Scientist: The target is a phage tail assembly chaperone-like domain-containing protein: MARPTQDDFAVFTTRPKISTRDNDESSPTFGQRVVRDFTDAEWDDAKASAQYEIDNWDEAQLGRIRGERDYLLQQSDWAINNDSPLSSADQASVTTWRQELRDLPTSEADVADIVIPACPVSGVVDR

The starting antibody Fv, numbered sequentially along each chain, is: VH: QVQLLESGAVLARPGTSVKISCKASGFPFNGNNIHWVKQRPGQGLEWIGGNYPISGKPMYDPKFQGRVTITADTSTSTVFMELSSLRSEDTAVYYCARYFFLTLDYWGQGTLVTVSS VL: DIQMTQSPSSLSASVGDRVTITCKASQDIYDQLSWYQQKPEKAPKSLIYYADFLKDGVPSRFSGSGSGTDYTLTISSLQPEDFATYYCLQLFIDEPTFGGGTKVEIK

In silico complex, binder last:
């Protein structure tokens, strides 16, 4: 999965609009919806939020990888237990694959290069 | 990673109130970016209320007739939604979701509220 | 208030089909529309925001288009995991509104 850049976020090139009710009782448009652009301060705040997501992507991606690994391990527990309906060959394939999952994410220097291996046996996990 | 964890299912009687919590983790929390969405059984999504950073205060869908109150506790990174004067049509799943630049990008697991006599 | 008219309300399709879902706003929303996928008994998942920006981790077969009042979600080649209900949401006014939803079912 590629690391995001500013080009992946509309906020860095496009100033949003907003429609709010005018709640100023002294205003000639009181009670009406007023359309305006974001102010410079509002837009800067939105850009800062997007930039935080970019700057913290590696940590967030590691969290997603660990979560997916843990989910796939839980989903495949039945495949290797005593009562498994899988063949001995299929159980061995699943066992090898489960070890590959456990070796994530320490197997790669760059988080963007981590690939979660697909289960080699059909029907063991839902993805 | 961003996570939103909601409080457990509620059984309530008509005319009472319910207060649902949504605990946030994995992002800077200021209490101004959590919105609430209702879904009745077999029905679509309905926005209830939430904070917009621009306004600095909660906005609510008028269809709830002032029965909804959204508050936050920044020290525990938790947002609360209280729905008062409960009715049978309030039986629904209630989601909290994070507002982030023109989207609700992460969602809680939902809280089932059942209102029955 | 802005009304969001989503169509169709349901459709049947086969794996590999191109699927198109539309939302029409009662007024201009300046591309400030997002799309969500929801599977039974699960929370919604964000797919697309600001009309055509793909959320991180969403497959590239999903795309958004449109402007003004008319917006479209397209799934270029439907996969088995894509059978779900899809919703649009306008975030232009400070009282957001969902479309009514589109249920995509297996043919």
């Amino acid at each position: 999965m590629a690391r995001p850049t500013q080009d992946d976020f509309a906020v860095f090139t496009t100033r949003p609009k907003i429609s709010t009710r005018d709640n100023d009782e002294s205003s000639p448009t009181f009670g009406q919806r007023v359309v305006r652009d974001f102010t410079d301060a509002e837009w800067d705040d939105a850009k800062a939020s997007a930039q935080y997501e970019i700057d913290n992507w590696d940590e967030a991606q590691l969290g997603r990888i660990r979560g997916e690994r843990d989910y796939l391990l839980q989903q495949s527990d039945w495949a290797i237990n005593n009562d498994s309906p899988l063949s001995s060959a299929d159980q061995a394939s699943v066992t090898t694959w489960r070890q590959e999952l456990r070796d994530l994410p320490t197997s790669e220097a760059d988080v963007a290069d981590i690939v979660i291996p697909a289960c080699p046996v059909s029907g063991v996990v839902d993805r | 990673q961003v996570q939103l964890l909601e409080s457990g299912a509620v059984l309530a009687r008509p005319g009472t109130s319910v207060k649902i919590s949504c605990k946030a983790s994995g992002f800077p929390f200021n209490g101004n970016n959590i919105h609430w969405v209702k879904q009745r059984p077999g029905q679509g999504l309905e926005w209830i209320g939430g904070n917009y950073p621009i306004s600095g205060k909660p906005m609510y869908d008028p269809k709830f007739q002032g029965r909804v109150t959204i508050t936050a506790d920044t020290s525990t990174s938790t947002v609360f939604m209280e729905l008062s004067s409960l009715r049978s049509e309030d039986t629904a799943v209630y989601y909290c979701a994070r507002y982030f630049f023109l989207t609700l990008d992460y969602w809680g697991q939902g809280t089932l509220v059942t209102v029955s006599s | 208030d802005i009304q969001m008219t989503q169509s169709p309300s349901s459709l049947s399709a086969s794996v590999g089909d191109r699927v198109t879902i539309t939302c029409k706003a009662s007024q201009d929303i300046y591309d400030q529309l997002s799309w969500y996928q929801q599977k039974p008994e699960k929370a919604p998942k964000s797919l697309i925001y600001y009309a055509d920006f793909l959320k991180d981790g969403v497959p590239s077969r999903f795309s958004g288009s449109g402007s003004g009042t008319d917006y479209t979600l397209t799934i270029s080649s439907l996969q088995p995991e894509d059978f779900a209900t899809y919703y649009c949401l306008q975030l232009f006014i400070d009282e957001p509104t969902f479309g009514g939803g589109t249920k995509v079912e297996i043919k």

Colleague: All structures and binding outcomes here are computer predictions, not measurements.

Scientist: What does light Phe53Asp do?

Colleague: It is predicted to destabilize the complex. Phe53, in CDR-L2, rests against target Ala10, and the edited antibody has no reliable placement. A carboxylate probably suits that nonpolar contact poorly, especially near the target's acidic Asp7 and Asp8.

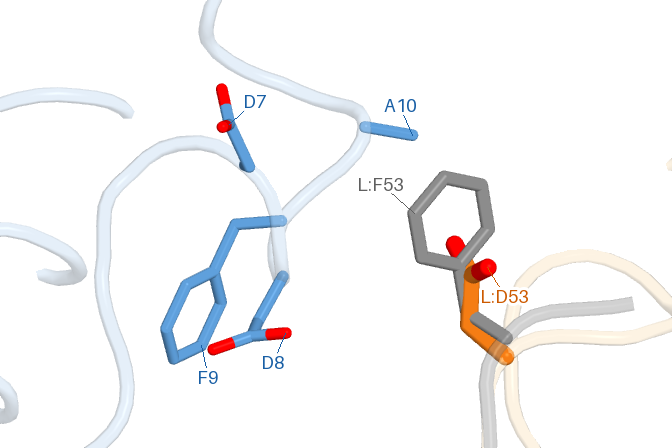
Light Phe53Asp beside target Asp7, Asp8, Phe9 and Ala10, with the old side chain gray, the new one orange and the target blue. Each close-up shows one of several predicted models, with close polar atoms joined by dashes; the discussion ignores those that don't recur across predictions.

Scientist: What about heavy Arg98Tyr and Phe100Leu with light Phe92Asn?

Colleague: Expected affinity drops sharply, and the binding mode becomes uncertain. In the template, our best design so far, heavy Arg98 forms a salt bridge with target Glu53, heavy Phe100 meets target Phe9, Ser49, Ala50 and Glu53, and light Phe92 covers target Lys17, Ile18, Ser19 and Val35. Losing either charge or nonpolar surface could be responsible.

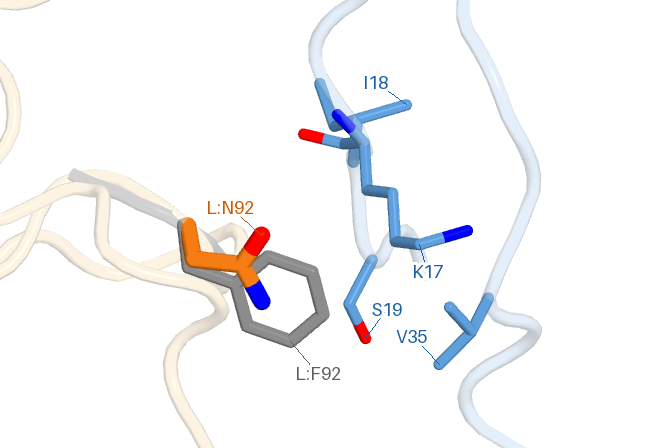
Light Phe92Asn, overlaid on the template's pose, with target Lys17, Ile18, Ser19 and Val35.

Scientist: And heavy Phe100Ser with light Asp56Thr and Glu95Asn?

Colleague: These are predicted to destabilize the complex, leaving no dependable pose. Besides removing the heavy-chain ring, they neutralize light Asp56 and Glu95, which pair with target Arg64 and Arg33 respectively. The effects can't be separated.

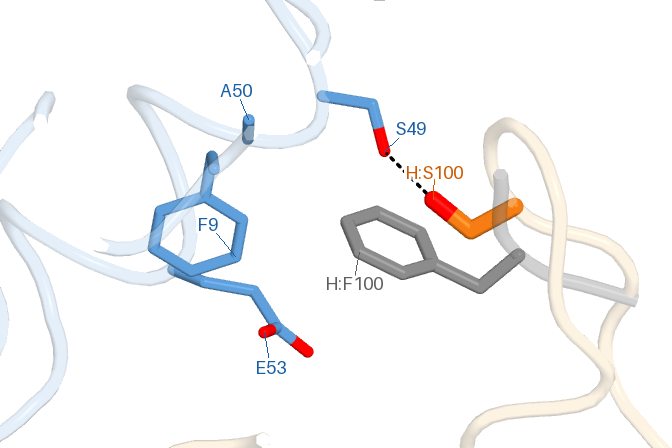
Heavy Phe100Ser with target Phe9, Ser49, Ala50 and Glu53.

Scientist: Suppose we combine heavy Phe100Ile with light Phe53Ser and Phe92Trp?

Colleague: A large loss of affinity is expected, with the docking unresolved. Serine offers target Ala10 less surface, isoleucine branches close to the backbone, and tryptophan may crowd the target strand around Ile18. Any of these might contribute.

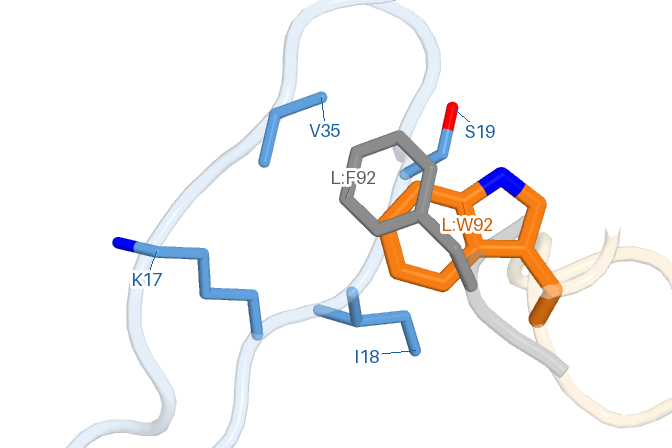
Light Phe92Trp with target Lys17, Ile18, Ser19 and Val35.

Scientist: How does light Tyr30Trp fare?

Colleague: Predicted affinity is essentially unchanged, so the template keeps tyrosine. Either ring at this CDR-L1 position lies against target Lys17, and the larger one apparently adds nothing useful.

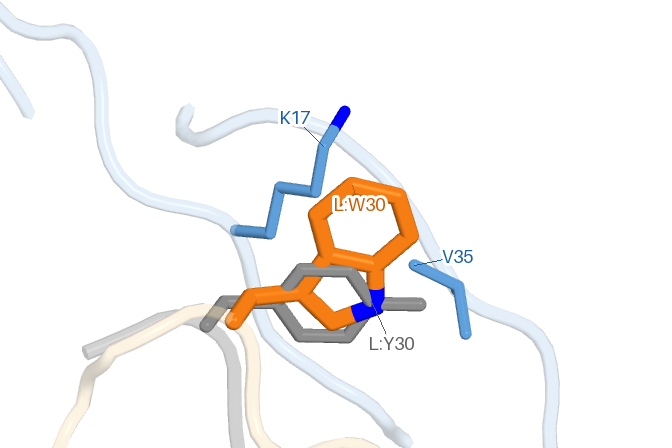
Light Tyr30Trp with target Lys17 and Val35.

Scientist: What of light Tyr30Ile, Tyr49Val and Asp56Ala?

Colleague: Together they are expected to reduce affinity. Valine cannot make framework Tyr49's hydrogen bond to the backbone of target Asp8, alanine cannot pair with target Arg64, and isoleucine replaces the ring beside target Lys17. With no trustworthy pose, the cause stays open.

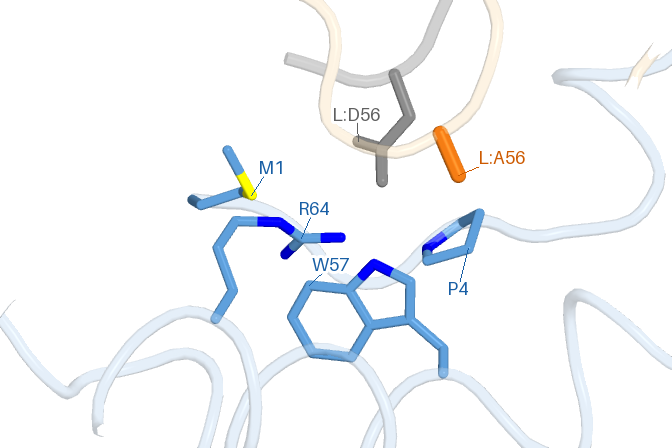
Light Asp56Ala with target Met1, Pro4, Trp57 and Arg64.

Scientist: And light Tyr30Trp alongside heavy Leu102Gln and Tyr106Leu?

Colleague: That is predicted to destabilize the complex severely, and its geometry is uncertain. Since Tyr30Trp alone is neutral, suspicion falls on the CDR-H3 edits. Glutamine makes heavy Leu102's contact with target Pro16 more polar. Heavy Tyr106 has no consistent target contact, though it might support the loop.

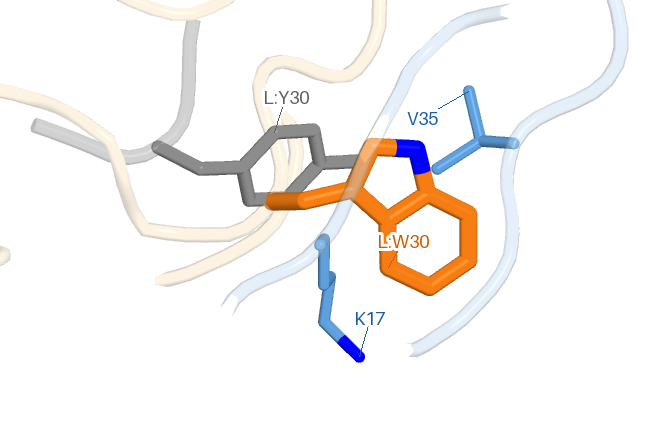
Light Tyr30Trp with target Lys17 and Val35.

Scientist: What happens with heavy Phe100Leu and light Tyr30Ile?

Colleague: Expected affinity stays about level, and neither edit is kept. Light Ile30 still touches target Lys17, while heavy Leu100 retains only target Ser49 from the ring's contacts. Heavy Asp105 also comes near the like-charged target Glu53. Neither ring seems essential, which suggests the earlier losses involving these edits owe more to their companions.

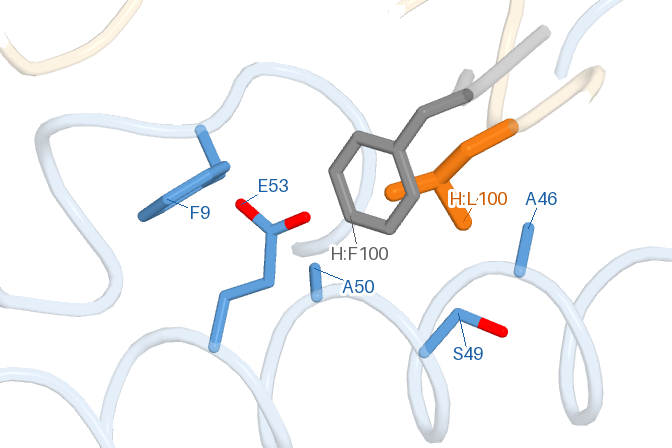
Heavy Phe100Leu with target Phe9, Ala46, Ser49, Ala50 and Glu53.

Scientist: What about heavy Pro28Val?

Colleague: It is expected to reduce affinity, and no clear pose emerges. Pro28, in CDR-H1, sits against target Tyr52. Proline stacks well on aromatic rings and restrains the backbone, and valine may replace neither role.

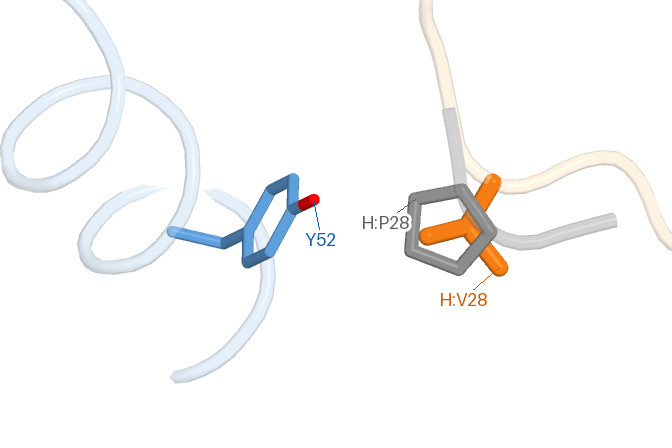
Heavy Pro28Val with target Tyr52.

Scientist: And light Ile93Ser?

Colleague: This is predicted to stabilize the complex, and it enters the template. Ile93, in CDR-L3, presses against target Ser19 and Arg33, whereas serine only grazes them. The contacts don't explain the gain, though a small polar residue may suit those polar neighbours better.

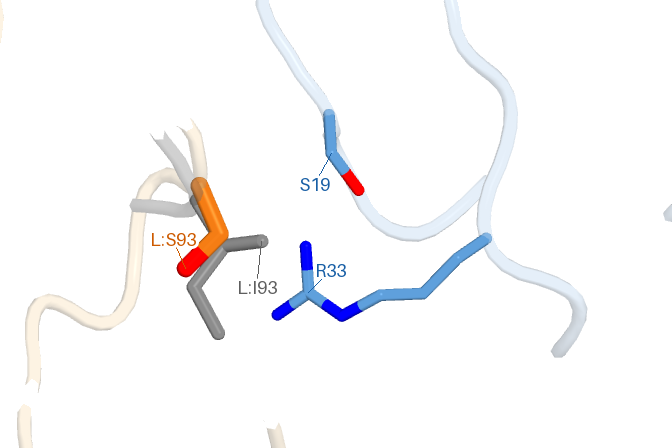
Light Ile93Ser with target Ser19 and Arg33.

Scientist: What do light Tyr30Lys and Tyr50Phe do?

Colleague: Predicted affinity falls steeply, without a credible pose. Lysine puts a positive charge where tyrosine meets target Lys17, so repulsion is plausible. Light Tyr50, which lies on target Ala10 and Thr14, also loses its hydroxyl. Neither edit is tested alone.

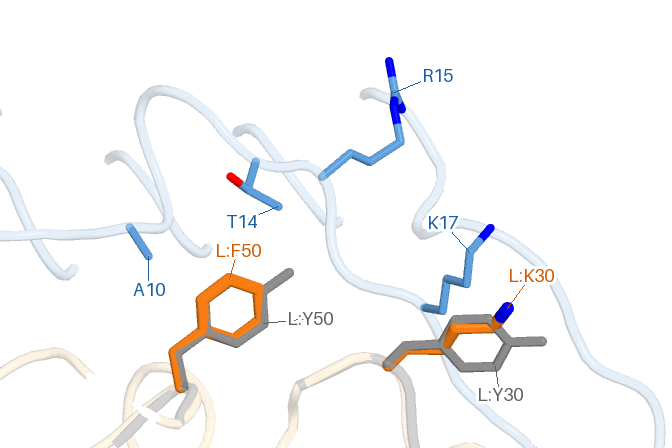
Light Tyr50Phe and Tyr30Lys, overlaid on the template's pose, with target Ala10, Thr14, Arg15 and Lys17.

Scientist: How about heavy Phe100His and Phe101Leu with light Phe92Leu?

Colleague: The combination is expected to enhance affinity and becomes the template. Heavy His100 hydrogen-bonds to target Glu53, which phenylalanine's ring cannot do. Heavy 101 trades target Ala10, Val11 and Pro16 for Phe9, Ala46, Ser49 and Ala50. Light Leu92 preserves the old contacts, including a backbone hydrogen bond with target Ser19, and light Ser93 gains a hydrogen bond to target Arg33. These may outweigh heavy Asp105 approaching target Glu53, but the credit is shared.

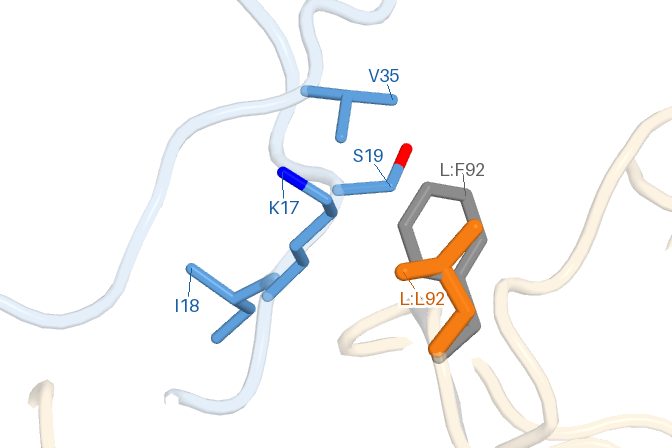
Light Phe92Leu with target Lys17, Ile18, Ser19 and Val35.

Scientist: And heavy Leu101Phe with light Tyr49Phe?

Colleague: The pair is predicted to stabilize the complex further, so both are carried forward. Heavy Phe101 keeps only target Ala46. Light Phe49 gives up the hydrogen bond to target Asp8 and instead lies against Asp8 and Ala10.

Elsewhere, heavy Gln1 makes backbone hydrogen bonds with target Gln61 and Arg64, heavy Leu5 reaches target Arg127, and heavy Asp105 leaves target Glu53. Light Phe53 loses contact with target Asp8, as does heavy Leu102 with target Pro16. The gain may reflect this wider resettling.

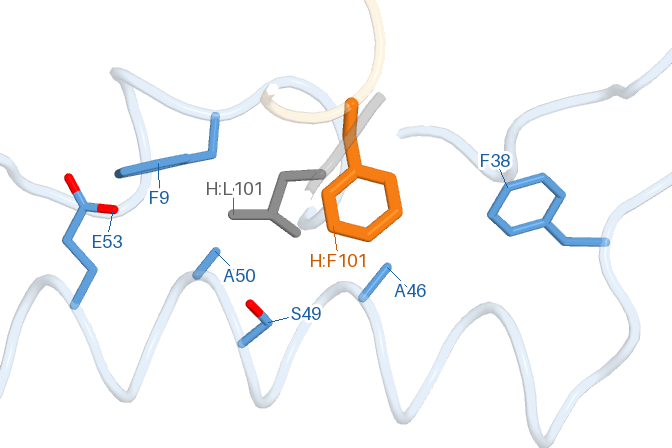
Heavy Leu101Phe with target Phe9, Phe38, Ala46, Ser49, Ala50 and Glu53.

Scientist: What does heavy Leu102Tyr do?

Colleague: It is expected to reduce affinity greatly. Leucine only brushes target Ala10, and tyrosine only brushes Pro16. Light Ser93 regains its bond to target Arg33, but heavy Gln1, Leu5 and Phe101 stop nestling against target Arg64, Arg127 and Ala46 respectively. Perhaps leucine helps seat CDR-H3 in a way a larger or more polar residue cannot.

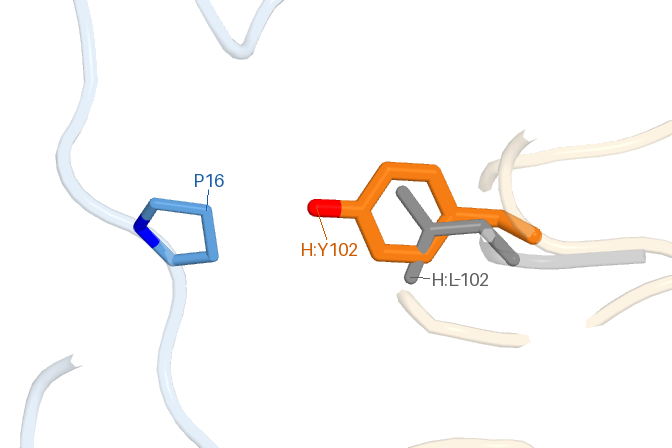
Heavy Leu102Tyr with target Pro16, the template overlaid on the new pose.

Scientist: And light Leu92Phe?

Colleague: Strong destabilization is predicted. The local contacts persist, but the pose shifts, costing heavy Gln1 its hydrogen bonds and heavy Leu5 its contact with target Arg127. Phenylalanine fits the starting design, so leucine's advantage may depend on this template's orientation.

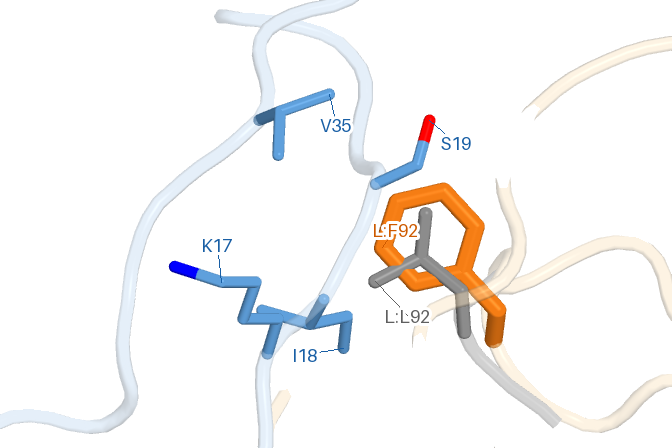
Light Leu92Phe with target Lys17, Ile18, Ser19 and Val35.

Scientist: Which design is best overall?

Colleague: The one carrying heavy Phe100His and light Tyr49Phe, Phe92Leu and Ile93Ser, with heavy 101 back to phenylalanine. It has a confident modelled interface and is predicted to bind far better than the start: VH: QVQLLESGAVLARPGTSVKISCKASGFPFNGNNIHWVKQRPGQGLEWIGGNYPISGKPMYDPKFQGRVTITADTSTSTVFMELSSLRSEDTAVYYCARYHFLTLDYWGQGTLVTVSS VL: DIQMTQSPSSLSASVGDRVTITCKASQDIYDQLSWYQQKPEKAPKSLIFYADFLKDGVPSRFSGSGSGTDYTLTISSLQPEDFATYYCLQLLSDEPTFGGGTKVEIK

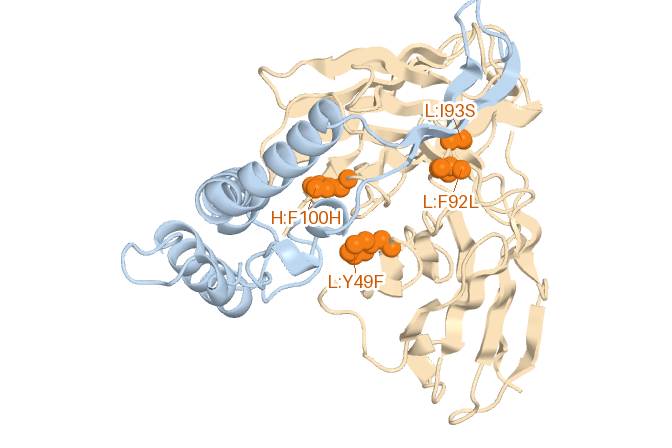
The whole final complex, with the target pale blue, the antibody pale orange and side chains that differ from the start as orange spheres.

Scientist: So what does this target want?

Colleague: Along the target strand from Lys17 to Thr20, the predictions favor leucine at light 92, a small serine at 93, and backbone pairing from light 92 and 94 to target Ser19. Acidic light Asp94 and Glu95 complement target Arg33. Light 30 tolerates aromatic or aliphatic side chains against target Lys17, while light Phe49 and Tyr50 cover target Ala10.

On the target's helices, they favor heavy Pro28 against Tyr52, heavy Arg98 and His100 facing Glu53, and heavy Phe101 on Ala46. Heavy Ile54 supplies nonpolar contact with target Ile18 and Phe38, and the heavy N-terminus reaches target Gln61 and Arg64.

They disfavor aspartate at light 53, valine at heavy 28, tyrosine at heavy 102 and, in this template, phenylalanine at light 92. Lysine at light 30 and removing the charged partners of target Glu53 or Arg33 also look risky, though that evidence comes only from combined edits.